Student: We have a nanobody against a bacterial ribonucleoside-diphosphate reductase, possibly just one domain of it.

The target sequence: MHAIIYTKPNCPKCRLTDARLSMPHTTRLATDDDYTRFRAKGYQSMPVVQVYRGGTVVDEWSDLQVDSINRWNHA

The starting nanobody: QVQLVQSGGGLVQAGGSLRLSCAASVRLSSIEFQGWYRQAPGKQRELVADIMSSGVTAYADSGKGRFTISRDNAKNTVYLQMNRLKPEDTAVYYCHARLEYGSDPDAWGQGTQVTVSS

Co-folded model of the target and the binder:
Amino acid sequence: MHAIIYTKPNCPKCRLTDARLSMPHTTRLATDDDYTRFRAKGYQSMPVVQVYRGGTVVDEWSDLQVDSINRWNHA
Amino acid sequence: QVQLVQSGGGLVQAGGSLRLSCAASVRLSSIEFQGWYRQAPGKQRELVADIMSSGVTAYADSGKGRFTISRDNAKNTVYLQMNRLKPEDTAVYYCHARLEYGSDPDAWGQGTQVTVSS
């Protein structure tokens, strides 16, 4: 399992999510294509986190979500 | 290294309130974020609440609407006000802090027991 945390410049919520999520993860600055894709899903706030099993997204969320962080720290 | 000294736990009846305190050995402006984890018997430690240097707060759903995190910069202290306590809030609560980016590893408080009787 590996998560990708999509970030924006000057994003305190992204920094907190990065620091508190203990599962294997990387951060990536969101591109314009990423923003378009996320807005289409109804996500309005960074960060956006996608959790992968292999090549498949098995969980995702936007904004700072303490319960999502806890869920994957316990997995 | 940052030292965190906790106080404010104890035994309380369900429906009661407690305020946890976490005093830091450095100015809170040097701390990027600080908050509480809790660990109930037989369970894994979980994040309960955080506050960032900017004033932004975050809460686990289990405490949302009942718990409030705040800070007093003059006293270098962060507080967790816990209202309408339930037996399932019974745990050891640990204060935790991360210094500004590029700083030393996270600091932990010594832990304080909160016991909520039915």

How does it sit?

Tutor: Every structure and binding outcome here comes from computation rather than experiment. Numbering is sequential along each chain, not an antibody scheme.

The nanobody's CDR1 and CDR2 cover a target helix carrying Pro12, Lys13, Arg15, Leu16, Ala19 and Arg20. Its Glu32 pairs with Arg15, its Phe33 lies against the helix, and its Tyr37, Leu47, Asp50 and His96 surround Arg20. Framework residues also reach a second helical stretch of the target, from Val66 to His74.

Student: The first mutant is F33W. Phe33 rests on the target's Leu16, Ala19 and Arg20. Tell me if the model has it compromising binding.

Tutor: Yes, predicted binding is severely compromised, and no reliable bound arrangement emerges. Tryptophan's double ring may be too bulky here.

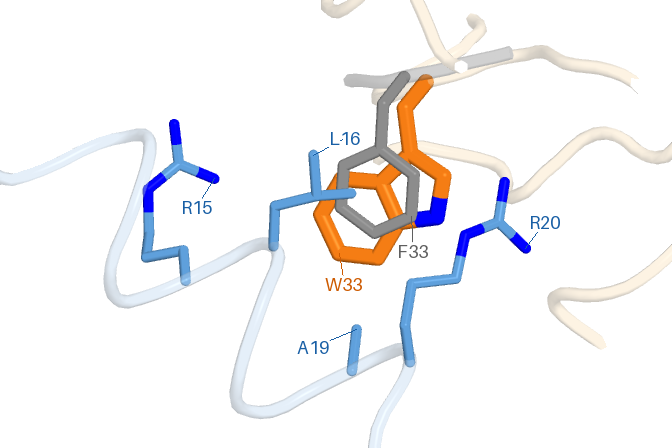
F33W beside target Arg15, Leu16, Ala19 and Arg20, with the old side chain gray, the new one orange and target residues blue. These views use one predicted model apiece and draw its polar contacts as dashes; some don't hold up in repeat predictions, and the text doesn't count them.

Student: Next is F33L with H96M. His96, in CDR3, leans on target Arg20 and hydrogen-bonds to it. Predict which way affinity shifts.

Tutor: Sharply downward, with no trustworthy pose in the model. Losing a flat ring and a polar partner for Arg20 could both matter, but this pair can't separate them.

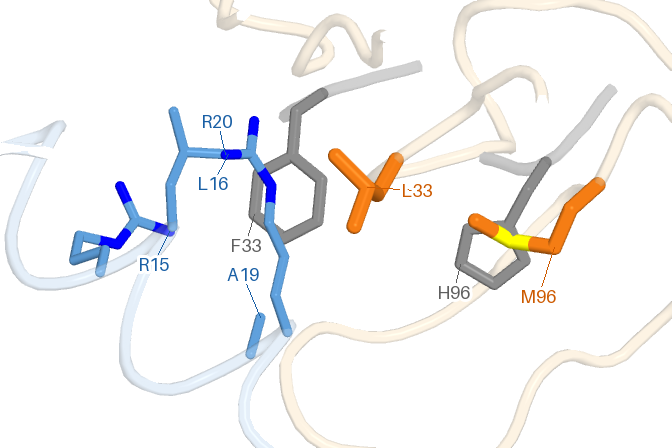
F33L and H96M with target Arg15, Leu16, Ala19 and Arg20.

Student: What is the expected outcome of F33S, at the same helix-facing position?

Tutor: Probably much diminished binding. Ser33 hydrogen-bonds to target Arg20 but no longer covers Leu16 or Ala19, and the nanobody's Tyr37 comes away from Arg20. A hydrogen bond seems poor compensation for that nonpolar surface.

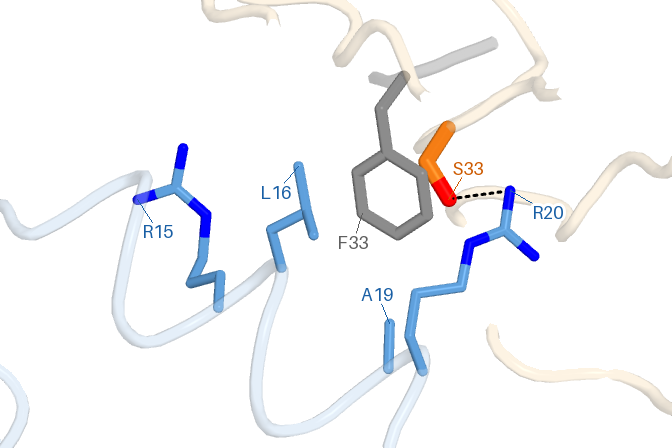
F33S with target Arg15, Leu16, Ala19 and Arg20.

Student: E32S replaces the glutamate that forms a salt bridge with target Arg15. Is binding predicted to suffer?

Tutor: Yes, heavily, and the model can't place the nanobody with confidence. Serine is short and neutral, so the charge pairing may be what anchors CDR1.

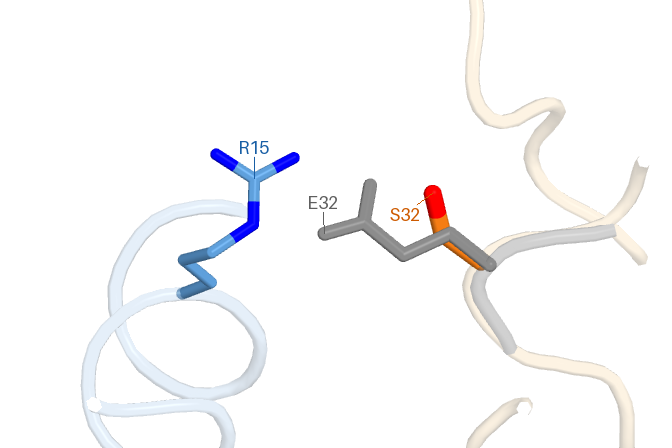
E32S near target Arg15, with the mutant laid onto the earlier design's pose.

Student: D106E changes a CDR3 aspartate with no lasting hold on the target. Which way should affinity move?

Tutor: Neither way; it is likely unchanged. Glu106 keeps the charge and finds no stable partner either. The nanobody's Phe33 trades target Arg20 for Arg15, at no evident cost.

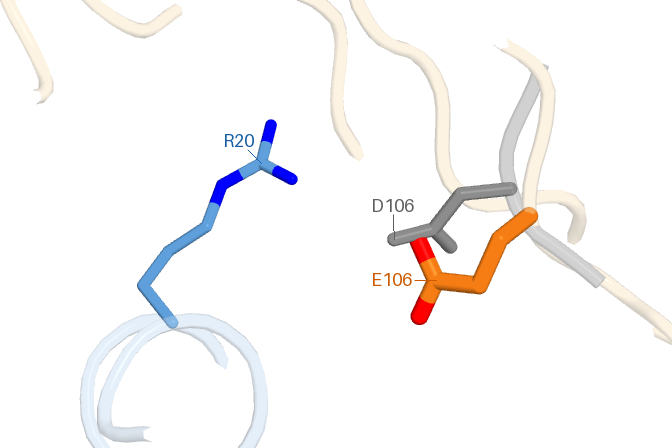
D106E near target Arg20.

Student: Arg98, in CDR3, only grazes target Ala19. What do you expect from R98Y?

Tutor: Probably diminished binding. Tyr98 does settle against Ala19, so the contacts don't explain the loss. We keep the starting design.

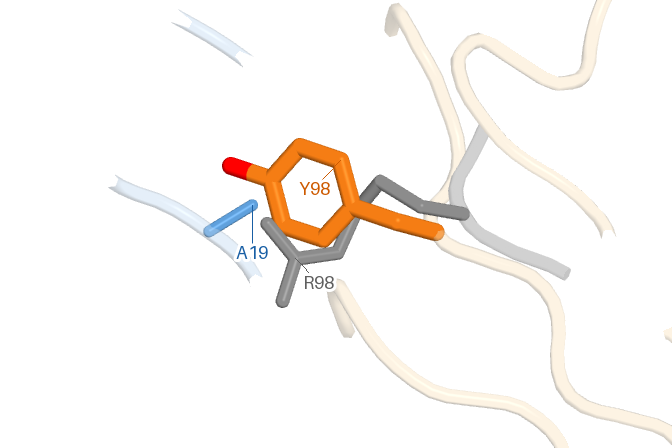
R98Y beside target Ala19.

Student: Now E32D with S54D. Glu32 pairs with target Arg15, while Ser54, in CDR2, makes no regular contact. Tell me if predicted binding is compromised.

Tutor: It isn't; it strengthens, and this becomes the working design. Asp32 keeps the salt bridge, and Asp54 brushes target Pro12. A shorter acid may hold Arg15 more snugly, or extra negative charge may suit this basic helix. Neither replacement can take the credit alone.

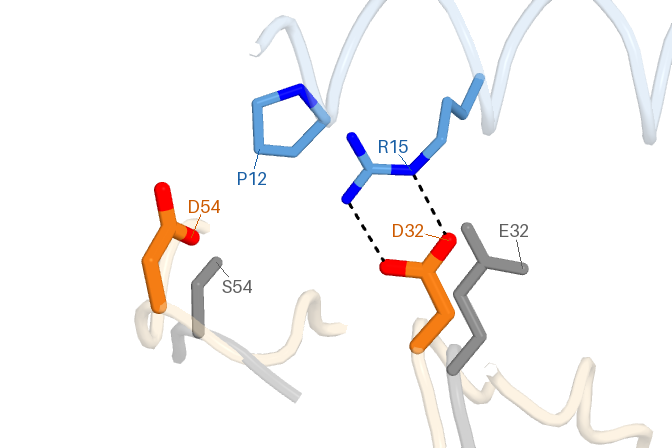
E32D and S54D with target Pro12 and Arg15.

Student: R98Y comes up on this background, where Arg98 still just skims target Ala19. Predict the direction.

Tutor: Downward; affinity likely drops. Tyr98 meets Ala19 and the nanobody's Glu100 gains a salt bridge to target Arg15, but its Phe33 and His96 stop pressing on target Arg20. That disturbance may outweigh the gains, though it doesn't account for the earlier R98Y result.

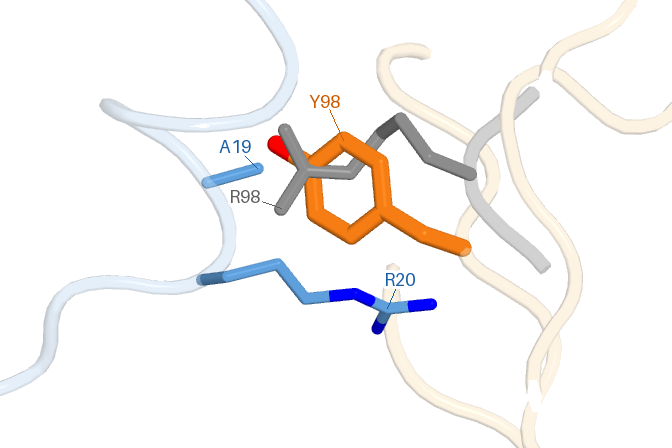
R98Y with target Ala19 and Arg20.

Student: Asp50, in CDR2, touches target Leu16 and forms a salt bridge with Arg20. What is the expected outcome of D50Y?

Tutor: Probably improved binding, so Tyr50 joins the working design. It stays on Leu16, and the nanobody's Leu47 now nestles against target Ile69 and Asn70. The salt bridge goes, and the nanobody's Arg98 ends up near the similarly charged Arg20. A ring beside leucine, where a charge would be partly buried, plausibly repays both costs.

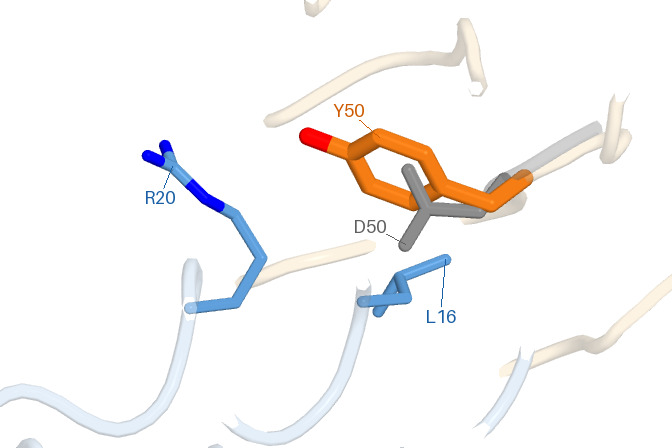
D50Y with target Leu16 and Arg20.

Student: Met52 now stretches across target Pro12, Lys13, Leu16 and Leu64. Does M52T compromise binding in the model?

Tutor: No, it strengthens predicted binding, and we carry it forward. Thr52 touches only Pro12, but the nanobody's Asp54 now rests on that proline too, and its Val56 on target Lys13. A compact side chain may let CDR2 sit closer.

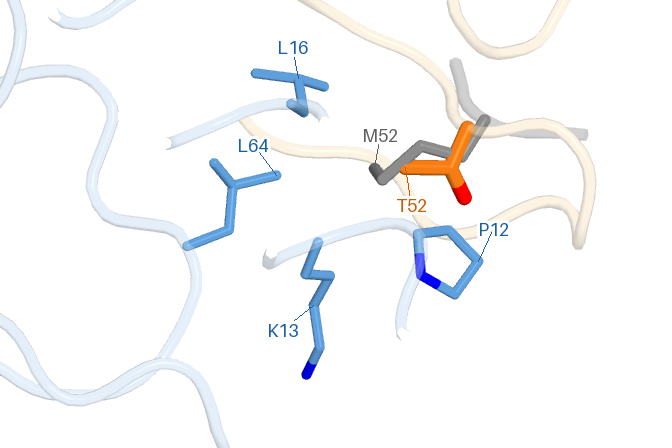
M52T with target Pro12, Lys13, Leu16 and Leu64.

Student: Next, D32E with P105I. Asp32 lies against target Arg15 in a salt bridge, and Pro105 has no consistent contact. Where does affinity go?

Tutor: Likely downward. Glu32 keeps the same interactions and Ile105 finds no partner, so contacts offer no explanation. The longer acid or the loss of proline's stiffness in CDR3 could be responsible.

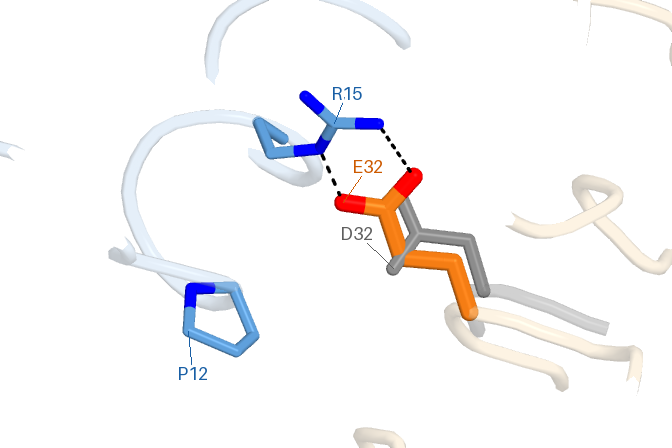
D32E with target Pro12 and Arg15.

Student: Ser53 sits at the fringe of target Pro12 and Arg15. What should S53N do?

Tutor: Probably leave binding unchanged. Asn53 is just as loosely engaged, which suggests room for either small polar residue. The working design keeps serine.

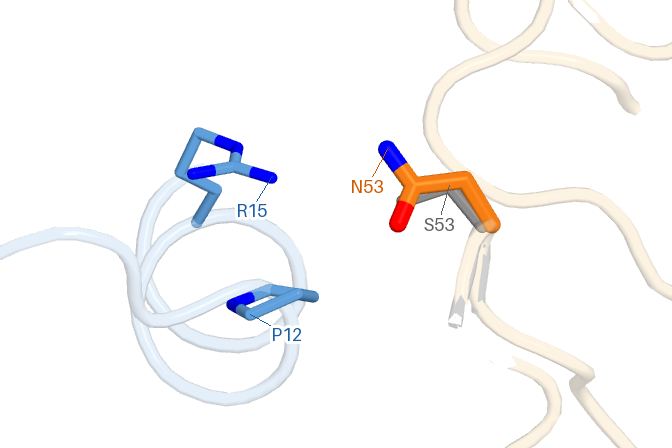
S53N with target Pro12 and Arg15.

Student: Ala58 rests on Leu64, in a target loop. Tell me if A58T is expected to compromise binding.

Tutor: Yes, predicted binding weakens. Thr58 keeps Leu64 and reaches target Val66, as does the nanobody's Leu47. Added contact doesn't explain a loss; perhaps a branched, polar side chain fits this nonpolar spot poorly.

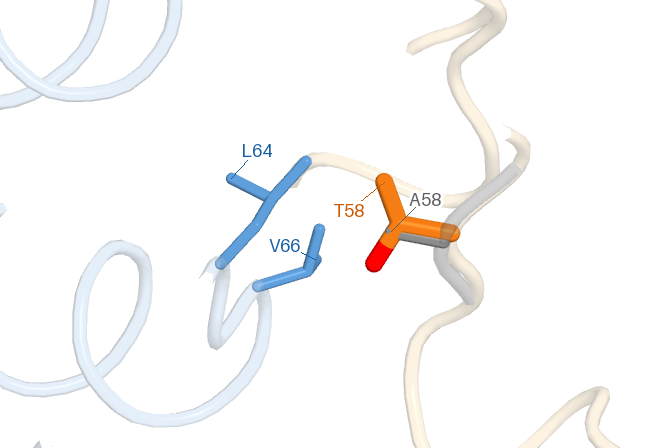
A58T with target Leu64 and Val66.

Student: Thr52 sits on target Pro12. Predict the shift with T52Y.

Tutor: Steeply downward, and no dependable pose is found. With threonine ahead of methionine and tyrosine far behind threonine, space here is probably limited.

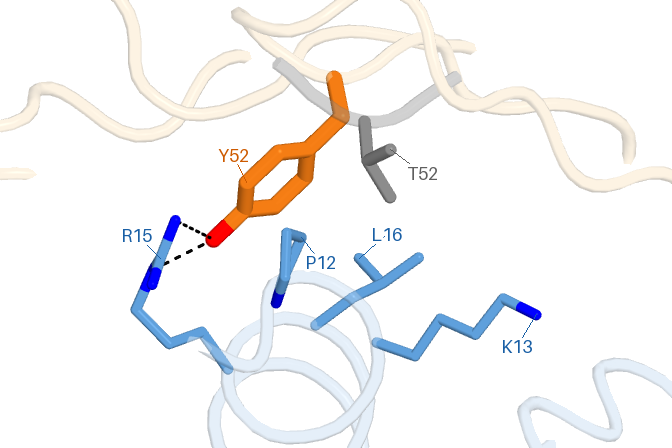
T52Y with target Pro12, Lys13, Arg15 and Leu16.

Student: What is the expected outcome of S53N with G102D? Ser53 skims target Pro12 and Arg15, and Gly102 has no settled contact.

Tutor: Probably unchanged binding. Asn53 remains marginal and Asp102 finds no partner. The nanobody's Tyr101 now meets target Arg15 and Asp18, hydrogen-bonding to the latter, but without an evident net gain, so neither replacement is kept.

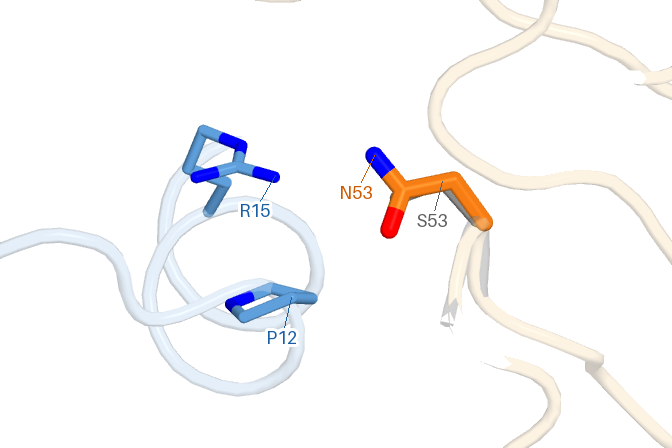
S53N near target Pro12 and Arg15.

Student: Now F33Y with Y50N. Phe33 covers target Leu16, Ala19 and Arg20, and Tyr50 shares Leu16. Does modelled binding suffer?

Tutor: Yes, greatly, and the binding position becomes uncertain. The added hydroxyl at 33 might crowd the helix, or asparagine at 50 might leave Leu16 poorly covered. We can't apportion the blame.

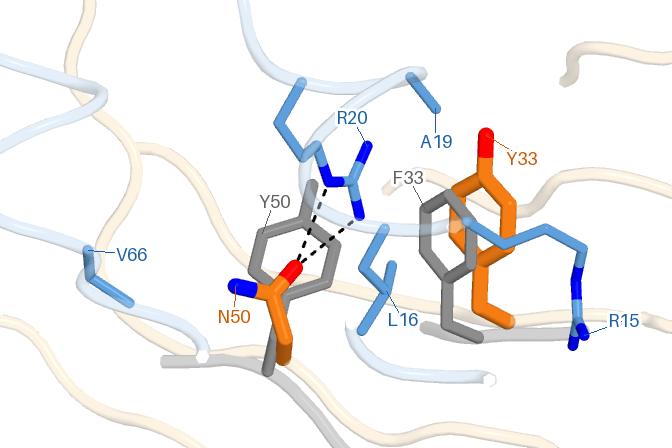
F33Y and Y50N with target Arg15, Leu16, Ala19, Arg20 and Val66.

Student: S53F replaces that serine at the edge of target Pro12 and Arg15. Which direction do you predict?

Tutor: Downward; affinity likely falls. Phe53 lies on Pro12, while the nanobody's Asp54 loses its place there. Unlike asparagine, the ring may be large enough to displace its neighbor.

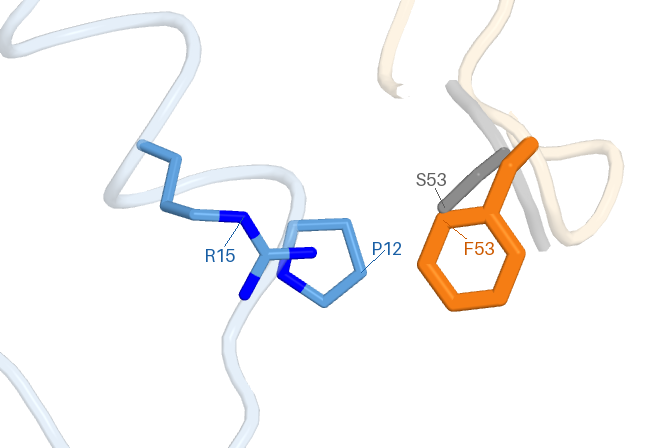
S53F with target Pro12 and Arg15.

Student: In the working design, Asp106 has a salt bridge to target Arg20. What is expected of D106M?

Tutor: Probably unchanged binding, so aspartate stays. Met106 lies along Arg20, and the nanobody's Tyr50 now touches and hydrogen-bonds to that arginine, while its Tyr37 loses a hydrogen bond there. Its Arg98 is no longer close to Arg20's positive charge, and its Asp54 leaves target Pro12. Gains and losses seem to cancel.

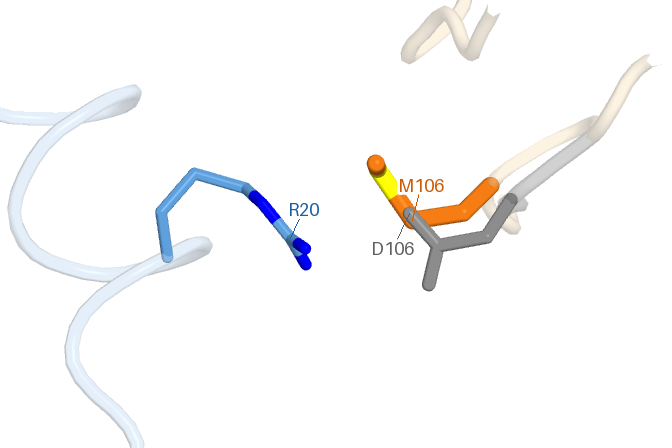
D106M beside target Arg20.

Student: F33L comes by itself now, with Phe33 still on target Leu16, Ala19 and Arg20. Tell me if it compromises predicted binding.

Tutor: Yes, badly. Leu33 holds only Leu16, and new contacts from the nanobody's Leu47 to target Val66 and its Val56 to target Pro12 don't make up for it. Being hydrophobic is apparently not enough; phenylalanine's flat shape seems to matter.

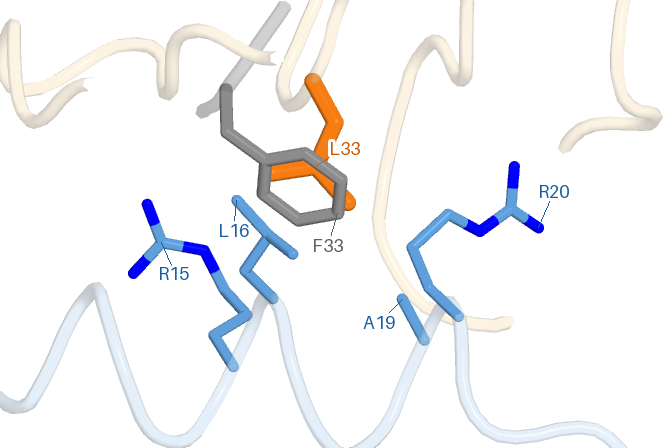
F33L with target Arg15, Leu16, Ala19 and Arg20.

Student: Which design comes out best overall?

Tutor: The one carrying E32D, S54D, D50Y and M52T. It is predicted to bind far better than the start, with a confidently modelled interface.

Its sequence: QVQLVQSGGGLVQAGGSLRLSCAASVRLSSIDFQGWYRQAPGKQRELVAYITSDGVTAYADSGKGRFTISRDNAKNTVYLQMNRLKPEDTAVYYCHARLEYGSDPDAWGQGTQVTVSS

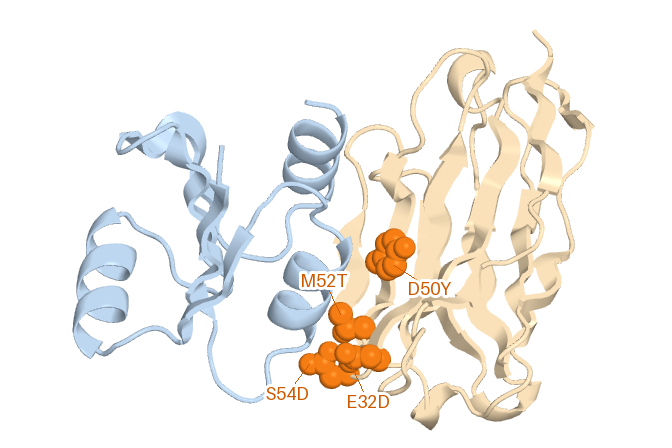
The whole final complex, with the target pale blue, the nanobody pale orange and side chains that differ from the start as orange spheres.

Student: So what does this target want from a binder?

Tutor: The predictions favor a close fit along the target helix from Pro12 to Arg20. On the nanobody, that means phenylalanine at 33, spanning target Leu16, Ala19 and Arg20, and an acid at 32 facing target Arg15. Aspartate may be the better acid, though it was never compared with glutamate in isolation, and Asp54 arrived alongside it. Tyrosine is favored over aspartate at 50, beside target Leu16, and compact threonine at 52, against Pro12. Small residues suit the neighborhood: serine or asparagine at 53, and alanine at 58 on target Leu64.

The nanobody's Tyr37, Leu47 and His96 flank target Arg20, while its Gln44, Arg45, Leu47 and Asp61 meet the target stretch from Asp67 to His74. These contacts persist, but none was tested alone. Position 106 is tolerant, taking glutamate or methionine with little predicted change.

The predictions argue against replacing Phe33, removing the charge at 32, putting threonine at 58, or introducing aromatic rings at 52, 53 or 98. They also caution against prizing contacts for their own sake: several mutants add some and fare worse, while both salt bridges to target Arg20 that are given up prove dispensable in the model.